# Changing a nanobody against a CdiI immunity protein

The target is a CdiI immunity protein domain-containing protein from Pseudomonadota, and the sequence here may be just one domain of it. The site of interest is mostly helical, with a short stretch of loop, and mixes acidic and polar side chains with leucines and aromatic rings.

Target sequence: MPFTPDSFVRLLQYGAHPCESPYSHKQIAEWCDTFWCQYLEVDGPPEIDVILPILTDVETQWDLYLANTFTLEELRSKSFENELMPVEWFNDWLSQALKLRVQNVGPDA

The binder is a nanobody (VHH) of 115 residues, whose framework carries three variable loops, CDR1, CDR2 and CDR3.

Starting sequence: QLQLVESGGGLVQAGGSMRLSCAASRNIGNLAVGWHRQAPGKQRELVAKILLLRTKYADSVKGRFTISRDNTKNTVYLQMNSLKVEDTAVYYCAAAEYRSSWKYWGQGTQVTVSS

Folding the sequences together gives this model.
């Protein structure tokens, strides 16, 4: 998936419907982590700036979810490829992302 | 109910080093702690974070910056080496709890890198 706001919204939609998603929650969180790592090296458009807080929340909450769900030993030994965060979190992130995109497309840009 | 206080900023020549400290008012071992920076006219951006066994860095600082934690002092550090003029910013310490985004923020400390 390209690193764009449209791709982020699409991934949030997939996260909210994991049974129908080609991507795991782990893959979505890792995509978000890679995006913010690379964004700081590239002069990105303002539309990316507005979604960064949501995007970094996704990847940070994935790490916190694992840390609050599993022991240190499990964190070292397991892959978590099938682990799911609550889908309600993706619904909330999606709502936040859509609101910011509407504001950013408002009457005066 | 969590206070964060940054210290250690200042003026440094390009190529130099600096260590920032973030003192917390209580135990932060179960929180994600991150250093964010804000250059003039730009939004705040995460540059390094630490949670349990994992550290992560923005590519622009990887290999130059090191985040670390001393749980006995409730303190998180950012060691910044090979500093560049583009590293000039106000640096903020922030913490995230489970189910809460970056909720707790320090006041910020200015880092100025001169050529």
């Amino acid at each position: 998936m390209p690193f764009t706001p449209d791709s982020f919204v699409r991934l949030l939609q997939y996260g909210a419907h994991p049974c129908e998603s080609p991507y795991s929650h782990k893959q979505i969180a890792e995509w978000c982590d890679t995006f913010w790592c690379q964004y700081l090296e590239v002069d990105g458009p303002p539309e990316i700036d507005v979604i960064l807080p949501i995007l970094t929340d996704v990847e940070t909450q994935w790490d916190l979810y694992l840390a609050n769900t599993f022991t240190l030993e499990e964190l070292r030994s397991k892959s978590f490829e099938n682990e799911l965060m609550p889908v309600e979190w993706f619904n909330d992130w999606l709502s936040q992302a859509l609101k910011l995109r509407v504001q950013n497309v408002g009457p005066d840009a | 109910q969590l206070q964060l206080v940054e210290s250690g900023g200042g003026l440094v020549q390009a190529g130099g080093s600096m260590r920032l400290s973030c003192a917390a008012s209580r135990n932060i071992g179960n929180l994600a702690v991150g250093w964010h920076r804000q250059a003039p006219g730009k939004q705040r951006e995460l540059v390094a974070k630490i949670l349990l066994l994992r550290t992560k860095y923005a590519d622009s600082v990887k290999g130059r910056f090191t985040i670390s934690r001393d749980n006995t002092k409730n303190t998180v550090y950012l060691q910044m080496n090979s500093l560049k003029v583009e590293d000039t910013a106000v640096y903020y310490c922030a913490a995230a709890e489970y189910r809460s985004s970056w909720k707790y923020w320090g006041q910020g400390t200015q880092v100025t890198v001169s050529s």

Residues are numbered sequentially along each chain, not by an antibody scheme. Every structure and every shift in binding described here is computed, not measured. Each mutant is made from the running best, initially the starting design, and compared with it.

## K49R and Y98H

Binder Lys49 in CDR2 becomes arginine, and Tyr98 in CDR3 becomes histidine. The starting design cannot be placed reliably on the target, so neither has known contacts. Suppose someone swaps in this pair. Is that an upgrade for predicted binding?

No, a downgrade, and the starting design stays. The mutant has no reliable placement either, so contacts cannot explain the loss.

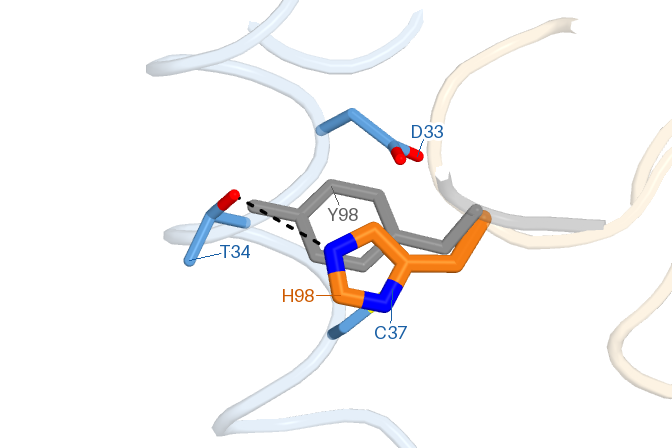
Y98H with the old binder laid onto the new pose, showing the old side chain in gray, the new in orange, and target Asp33, Thr34 and Cys37 in blue. In every panel, a dashed line is a polar contact in that particular model; the description keeps to bonds found in a majority of the models.

## N30A

Binder Asn30 in CDR1, with no assignable partner, is trimmed to alanine. What is the expected affinity change for N30A?

None to speak of, and the change is dropped. Removing the amide leaves the binder's position unresolved.

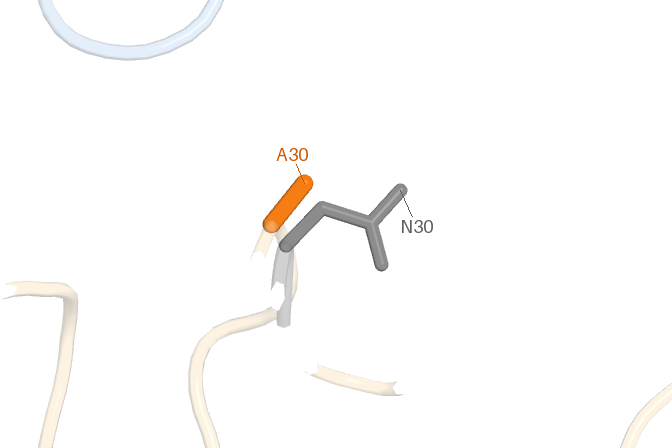
N30A, with no target residue close enough to be drawn.

## S100T and S101N

Two binder serines in CDR3, their contacts unknown, become threonine and asparagine. Do S100T and S101N leave predicted affinity intact?

Yes, it is about the same, and neither is kept. Both side chains stay small and polar, and the complex remains too uncertain to interpret.

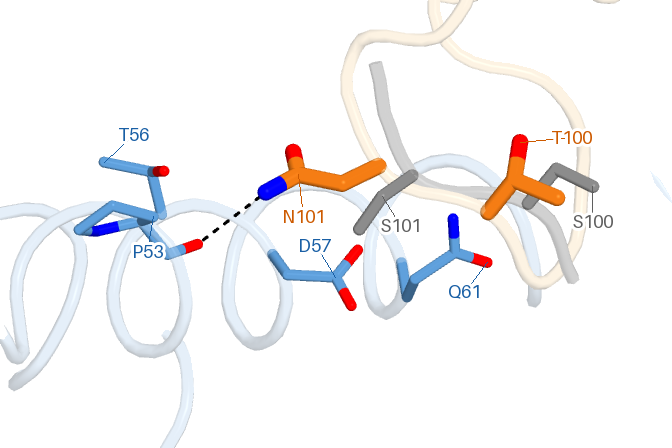
S100T and S101N with target Pro53, Thr56, Asp57 and Gln61.

## R54N

Binder Arg54 in CDR2, also without an established partner, becomes a neutral asparagine. Is complex formation predicted to be favored or disfavored by R54N?

Neither, so Arg54 stays. With no trustworthy pose before or after, this says little about what the charge could do in a formed interface.

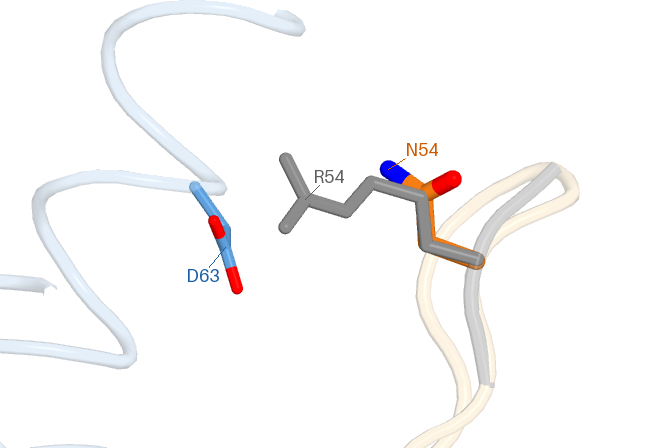
R54N with target Asp63.

## L51T

Binder Leu51 in CDR2, whose contacts are likewise undefined, becomes the smaller, hydroxyl-bearing threonine. Would swapping in L51T be an upgrade for modelled binding?

Yes, an upgrade, and this mutant becomes the running best. The binder now takes a definite position, with Thr51 lying against target Asp63 and hydrogen-bonding to it. A hydroxyl can satisfy a carboxylate as leucine cannot, and the shorter side chain probably lets CDR2 settle close to the helix.

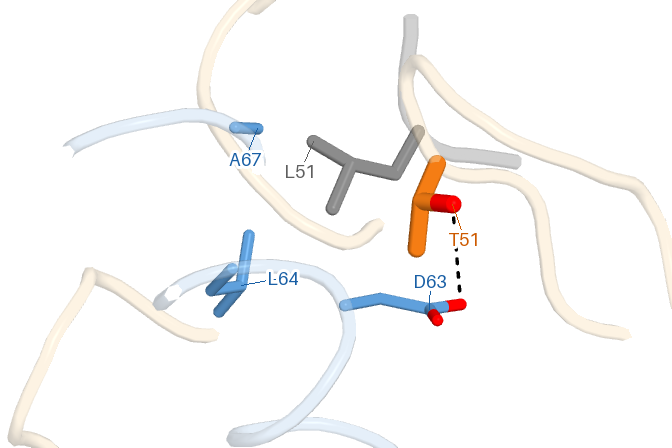
L51T with target Asp63, Leu64 and Ala67.

## R99T

Binder Arg99 in CDR3 rests on target Trp89, and its backbone hydrogen-bonds to target Gln61. What affinity change is expected when it becomes threonine?

Essentially none, and Arg99 stays. Thr99 keeps both contacts, while binder Ser101 gains a hydrogen bond to target Asp57. A backbone bond needs no particular side chain, which may explain the tolerance.

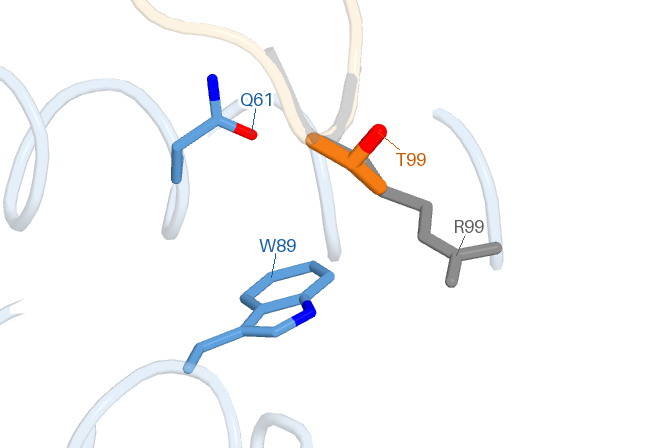
R99T with target Gln61 and Trp89.

## T51H and L52M

In the binder's CDR2, Thr51 bonds to target Asp63 and Leu52 leans on target Ala67. Does making them histidine and methionine leave predicted affinity intact?

No, it drops sharply, and the pair is discarded. The binder no longer has a dependable pose. Both leucine and histidine at position 51 go with an unsettled complex, which suggests there is room only for a small residue, although L52M may share the blame.

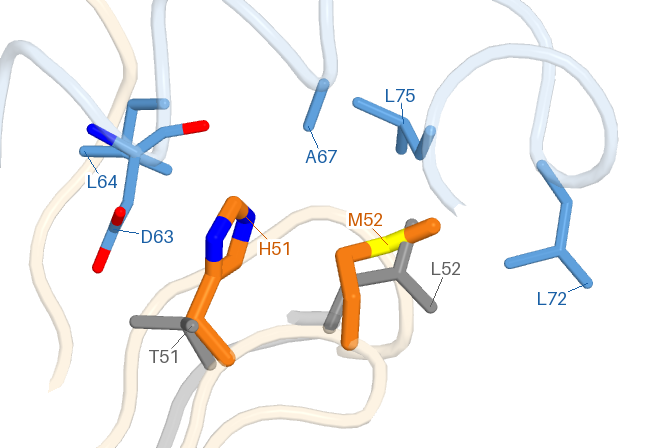
T51H and L52M with target Asp63, Leu64, Ala67, Leu72 and Leu75.

## L52V and R99Y

Binder Leu52, against target Ala67, shrinks to valine, while binder Arg99, contacting target Gln61 and Trp89, becomes tyrosine. Do these changes favor or disfavor the computed complex?

Neither, and the running best is unchanged. Those contacts survive, and Tyr99 adds a hydrogen bond to target Asp92. Binder Lys49 trades its hydrogen bond to target Thr60 for a salt bridge with Asp63, and binder Lys42 leaves target Val42. The gains and losses may simply cancel.

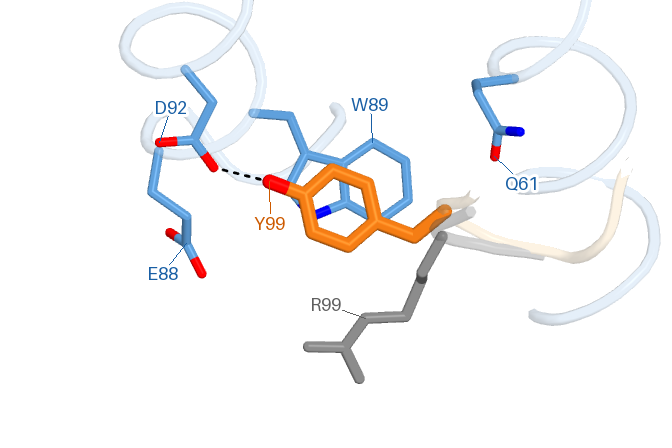
R99Y with target Gln61, Glu88, Trp89 and Asp92.

## L53S and Y98W

Binder Leu53 in CDR2 sits against target Asp63, Leu66 and Leu75, and binder Tyr98 nestles among target Leu64, Tyr65, Asn68 and Trp89. Suppose they become serine and tryptophan. Is that a predicted upgrade?

No, a large downgrade, and neither is carried forward. The pose becomes unreliable. Serine plausibly gives up nonpolar packing while tryptophan crowds its neighbors, but the two effects cannot be separated.

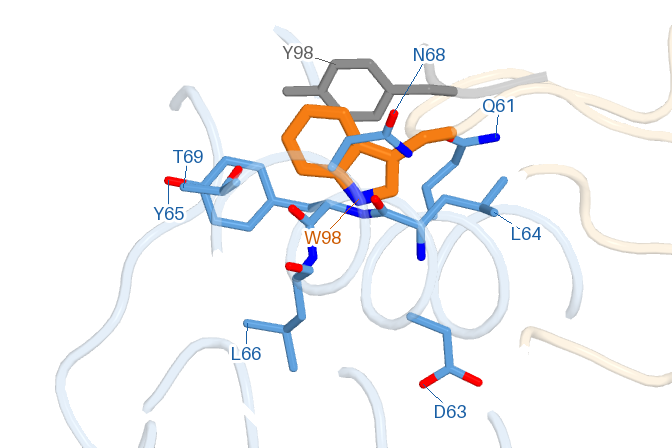
Y98W laid onto the earlier design's pose, with target residues including Leu64, Tyr65 and Asn68.

## A96F, E97G, Y98F and S100T

These changes all fall in the binder's CDR3. Ala96 grazes target Thr60 and Leu64, the backbones of Glu97 and Ser100 bond to target Gln61, and Tyr98 occupies the patch around target Tyr65. What is the expected affinity change for this mutant?

A large decrease, so the running best stands. No credible placement remains. Phenylalanine may be too bulky at position 96, and glycine may loosen the backbone that meets target Gln61, but no single change is isolated.

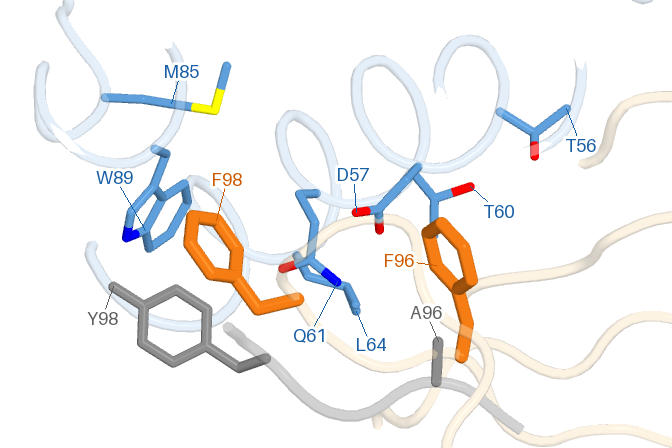
A96F and Y98F laid onto the earlier design's pose, with target residues including Thr60, Gln61, Leu64 and Trp89.

## R54V, E97G, R99W and S100R

Binder Arg54 forms a salt bridge with target Asp63. Binder Glu97, Arg99 and Ser100 all bond to target Gln61 through their backbones, and Arg99 also touches target Trp89. Does computed affinity survive changing all four?

No, it falls steeply, and the mutant is set aside. The binder's position is again undefined. Valine cannot form the salt bridge, and a glycine with two bulky newcomers nearby could reshape CDR3. E97G appears in both this mutant and the previous one, which makes it a suspect without proving anything.

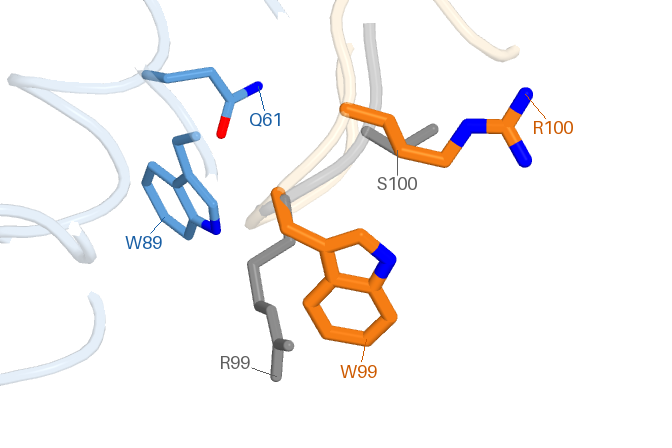
R99W and S100R laid onto the earlier design's pose, with target Gln61 and Trp89.

## K56R and S101G

Binder Lys56 in CDR2 lies against target Asp33 and Trp36, forming a salt bridge with the aspartate. Binder Ser101 only brushes target Asp57. Is the modelled complex favored or disfavored by K56R with S101G?

Favored, and both join L51T in the running best. Arg56 keeps the lysine's contacts, and Gly101 skims target Asp57 and Gln61. Meanwhile, binder Lys42 and Arg54 lose packing against target Val42 and Asp63 respectively, and binder Ser100 loses its bond to target Gln61.

These contacts do not explain the gain. Arginine's broad, flat charged group might suit an aspartate beside a tryptophan, but the glycine could also contribute.

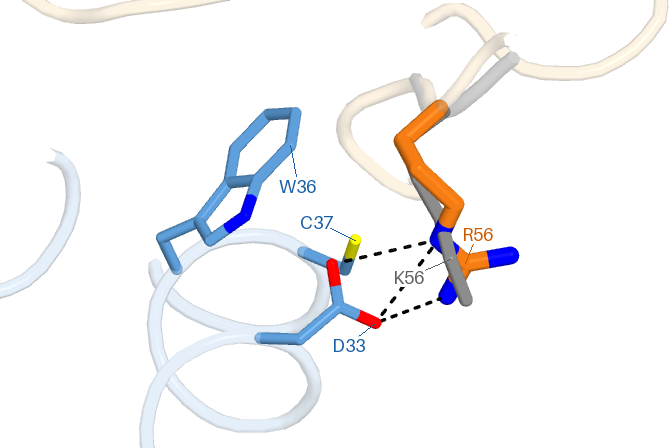
K56R with target Asp33, Trp36 and Cys37.

## G29F, N30L, Y98L and G101S

In the binder's CDR1, Gly29 has no lasting contact and Asn30 just reaches target Leu64. In CDR3, Tyr98 sits among target Leu64, Tyr65, Asn68 and Trp89, while Gly101, at the fringe by target Asp57 and Gln61, reverts to serine. Would these four swaps upgrade predicted binding?

Yes, and this mutant becomes the running best. Phe29 packs against target Leu72, the backbone of Leu30 hydrogen-bonds to target Asn68, and Leu98 keeps the tyrosine's partners. Ser101 stays peripheral, and binder Arg54 regains its packing on target Asp63.

Drawing CDR1 into the interface is a likely reason, though the credit belongs to the set. Position 98 evidently can fill its patch without an aromatic ring.

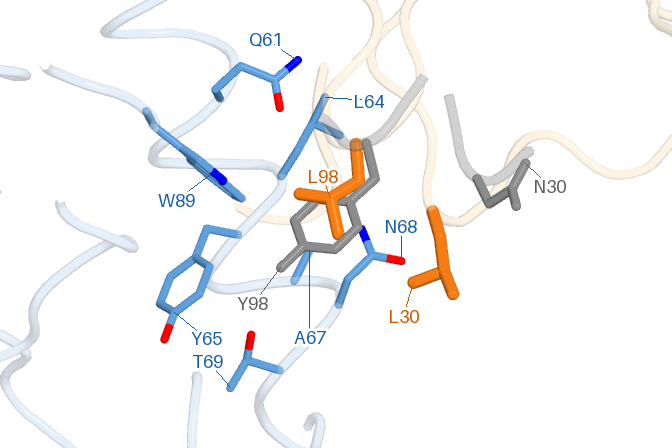
N30L and Y98L with target residues including Leu64, Tyr65, Asn68 and Trp89.

## L31D, T55P, S100N and S101G

Binder Leu31 in CDR1 lightly touches target Leu64, and Thr55 in CDR2 has no regular partner. Binder Ser100 and Ser101 graze target Gln61, with Ser101 also near target Asp57. What affinity change is expected from replacing all four?

None of note, and none is kept. Asp31, Pro55 and Gly101 stay marginal, while the Asn100 backbone bonds to target Gln61. Binder Lys49 shifts its packing from target Thr60 to Trp36, and binder Arg54 stops packing on target Asp63. Even a new charge and a proline are tolerated, probably because these positions hardly engage the target.

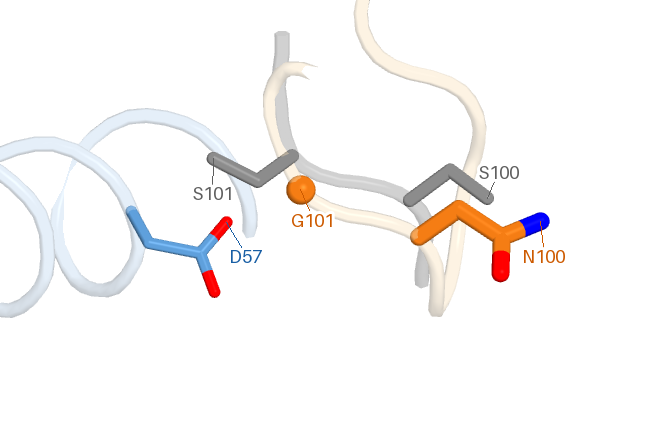
S100N and S101G with target Asp57.

## L31M, L52H, R54H and A58Y

Binder Leu31 brushes target Leu64. In CDR2, Leu52 covers target Ala67, Leu72 and Leu75, Arg54 pairs with target Asp63, and Ala58 rests on target Leu40. Do these changes leave modelled affinity intact?

No, it drops greatly, and the running best holds. Met31 remains marginal, His52 loses target Leu75, and binder Leu53 loses target Ala67. His54 offers target Asp63 a hydrogen bond in place of the salt bridge. Tyr58 leaves target Leu40 to pack on Tyr39 and bond to the target backbone at Tyr39 and Glu41.

Poorer nonpolar packing and the lost charge pair probably outweigh the new hydrogen bonds.

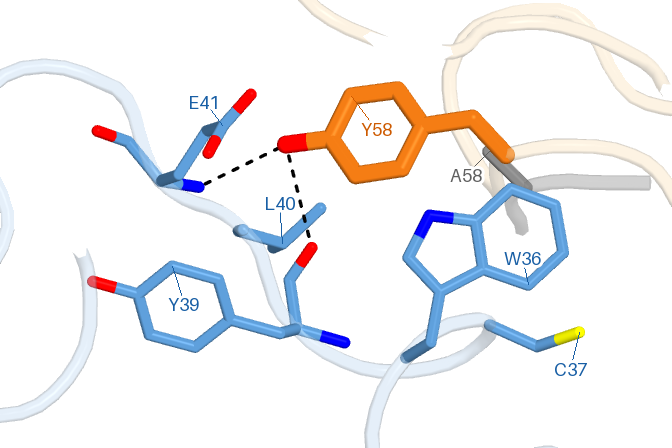
A58Y with target Trp36, Cys37, Tyr39, Leu40 and Glu41.

## L52K and R99V

Binder Leu52, on target Ala67, Leu72 and Leu75, becomes lysine. Binder Arg99, which in this running best adds a salt bridge with target Asp92 to its Gln61 and Trp89 contacts, becomes valine. Is complex formation predicted to be favored or disfavored?

Disfavored, and both are dropped. Lys52 keeps the leucine's neighbors and bonds to the target backbone at Ala67 and Phe70. Val99 keeps target Gln61 and Trp89 but loses the salt bridge. Binder Phe29 comes off target Leu72, and target Asp63 loses both the hydrogen bond from binder Thr51 and the packing from binder Arg54.

Since position 99 earlier tolerates uncharged threonine and tyrosine, the likelier cause is a charge at 52 disturbing a nonpolar patch, though the pair is not tested apart.

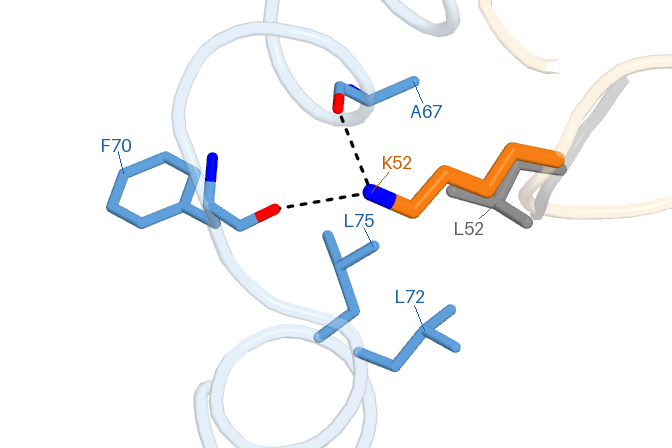
L52K with target Ala67, Phe70, Leu72 and Leu75.

## The best design and what the target wants

The overall best carries G29F, N30L, L51T, K56R and Y98L. Its predicted binding is far better than that of the starting design, and its interface is modelled with moderate confidence.

Final sequence: QLQLVESGGGLVQAGGSMRLSCAASRNIFLLAVGWHRQAPGKQRELVAKITLLRTRYADSVKGRFTISRDNTKNTVYLQMNSLKVEDTAVYYCAAAELRSSWKYWGQGTQVTVSS

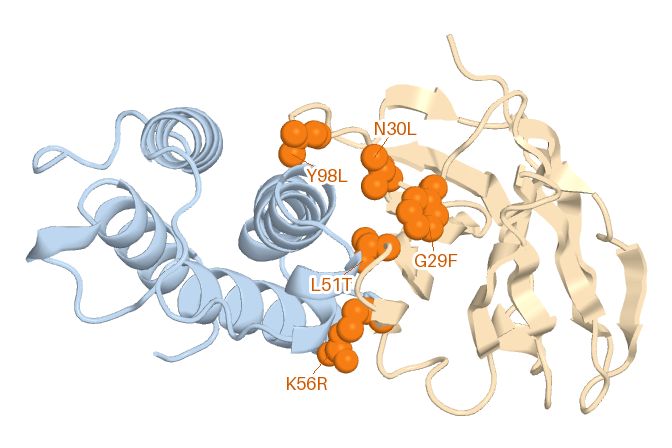
The whole final complex, with the target in pale blue, the binder in pale orange, and side chains that differ from the start as orange spheres.

The predictions favor a small hydrogen-bonding residue at binder position 51, facing target Asp63. L51T is the only change shown to help on its own. They also favor positive side chains opposite the target's acids: binder Lys49, Arg54 and Arg56 meet target Glu59, Asp63 and Asp33, respectively.

The target's nonpolar surface is best matched by nonpolar side chains. Binder Phe29, Leu52 and Leu53 together cover target Leu66, Ala67, Leu72 and Leu75, while binder Leu98 fits among target Leu64, Tyr65, Asn68 and Trp89. Backbone hydrogen bonds join binder position 30 to target Asn68, and positions 97 and 99 to target Gln61. The framework contributes too, with binder Leu46 on target Trp36 and binder Asp59 on target Cys37 and Gln38. Binder positions 31, 55 and 99 to 101 allow some variety.

The predictions disfavor mutants that put bulk at binder position 51 or 96, polar or charged residues at 52 or 53, glycine at 97 or tryptophan at 98, or that remove Arg54 once its salt bridge has formed. Each of these warnings comes from changes made in combination, so each marks a risk without establishing a cause.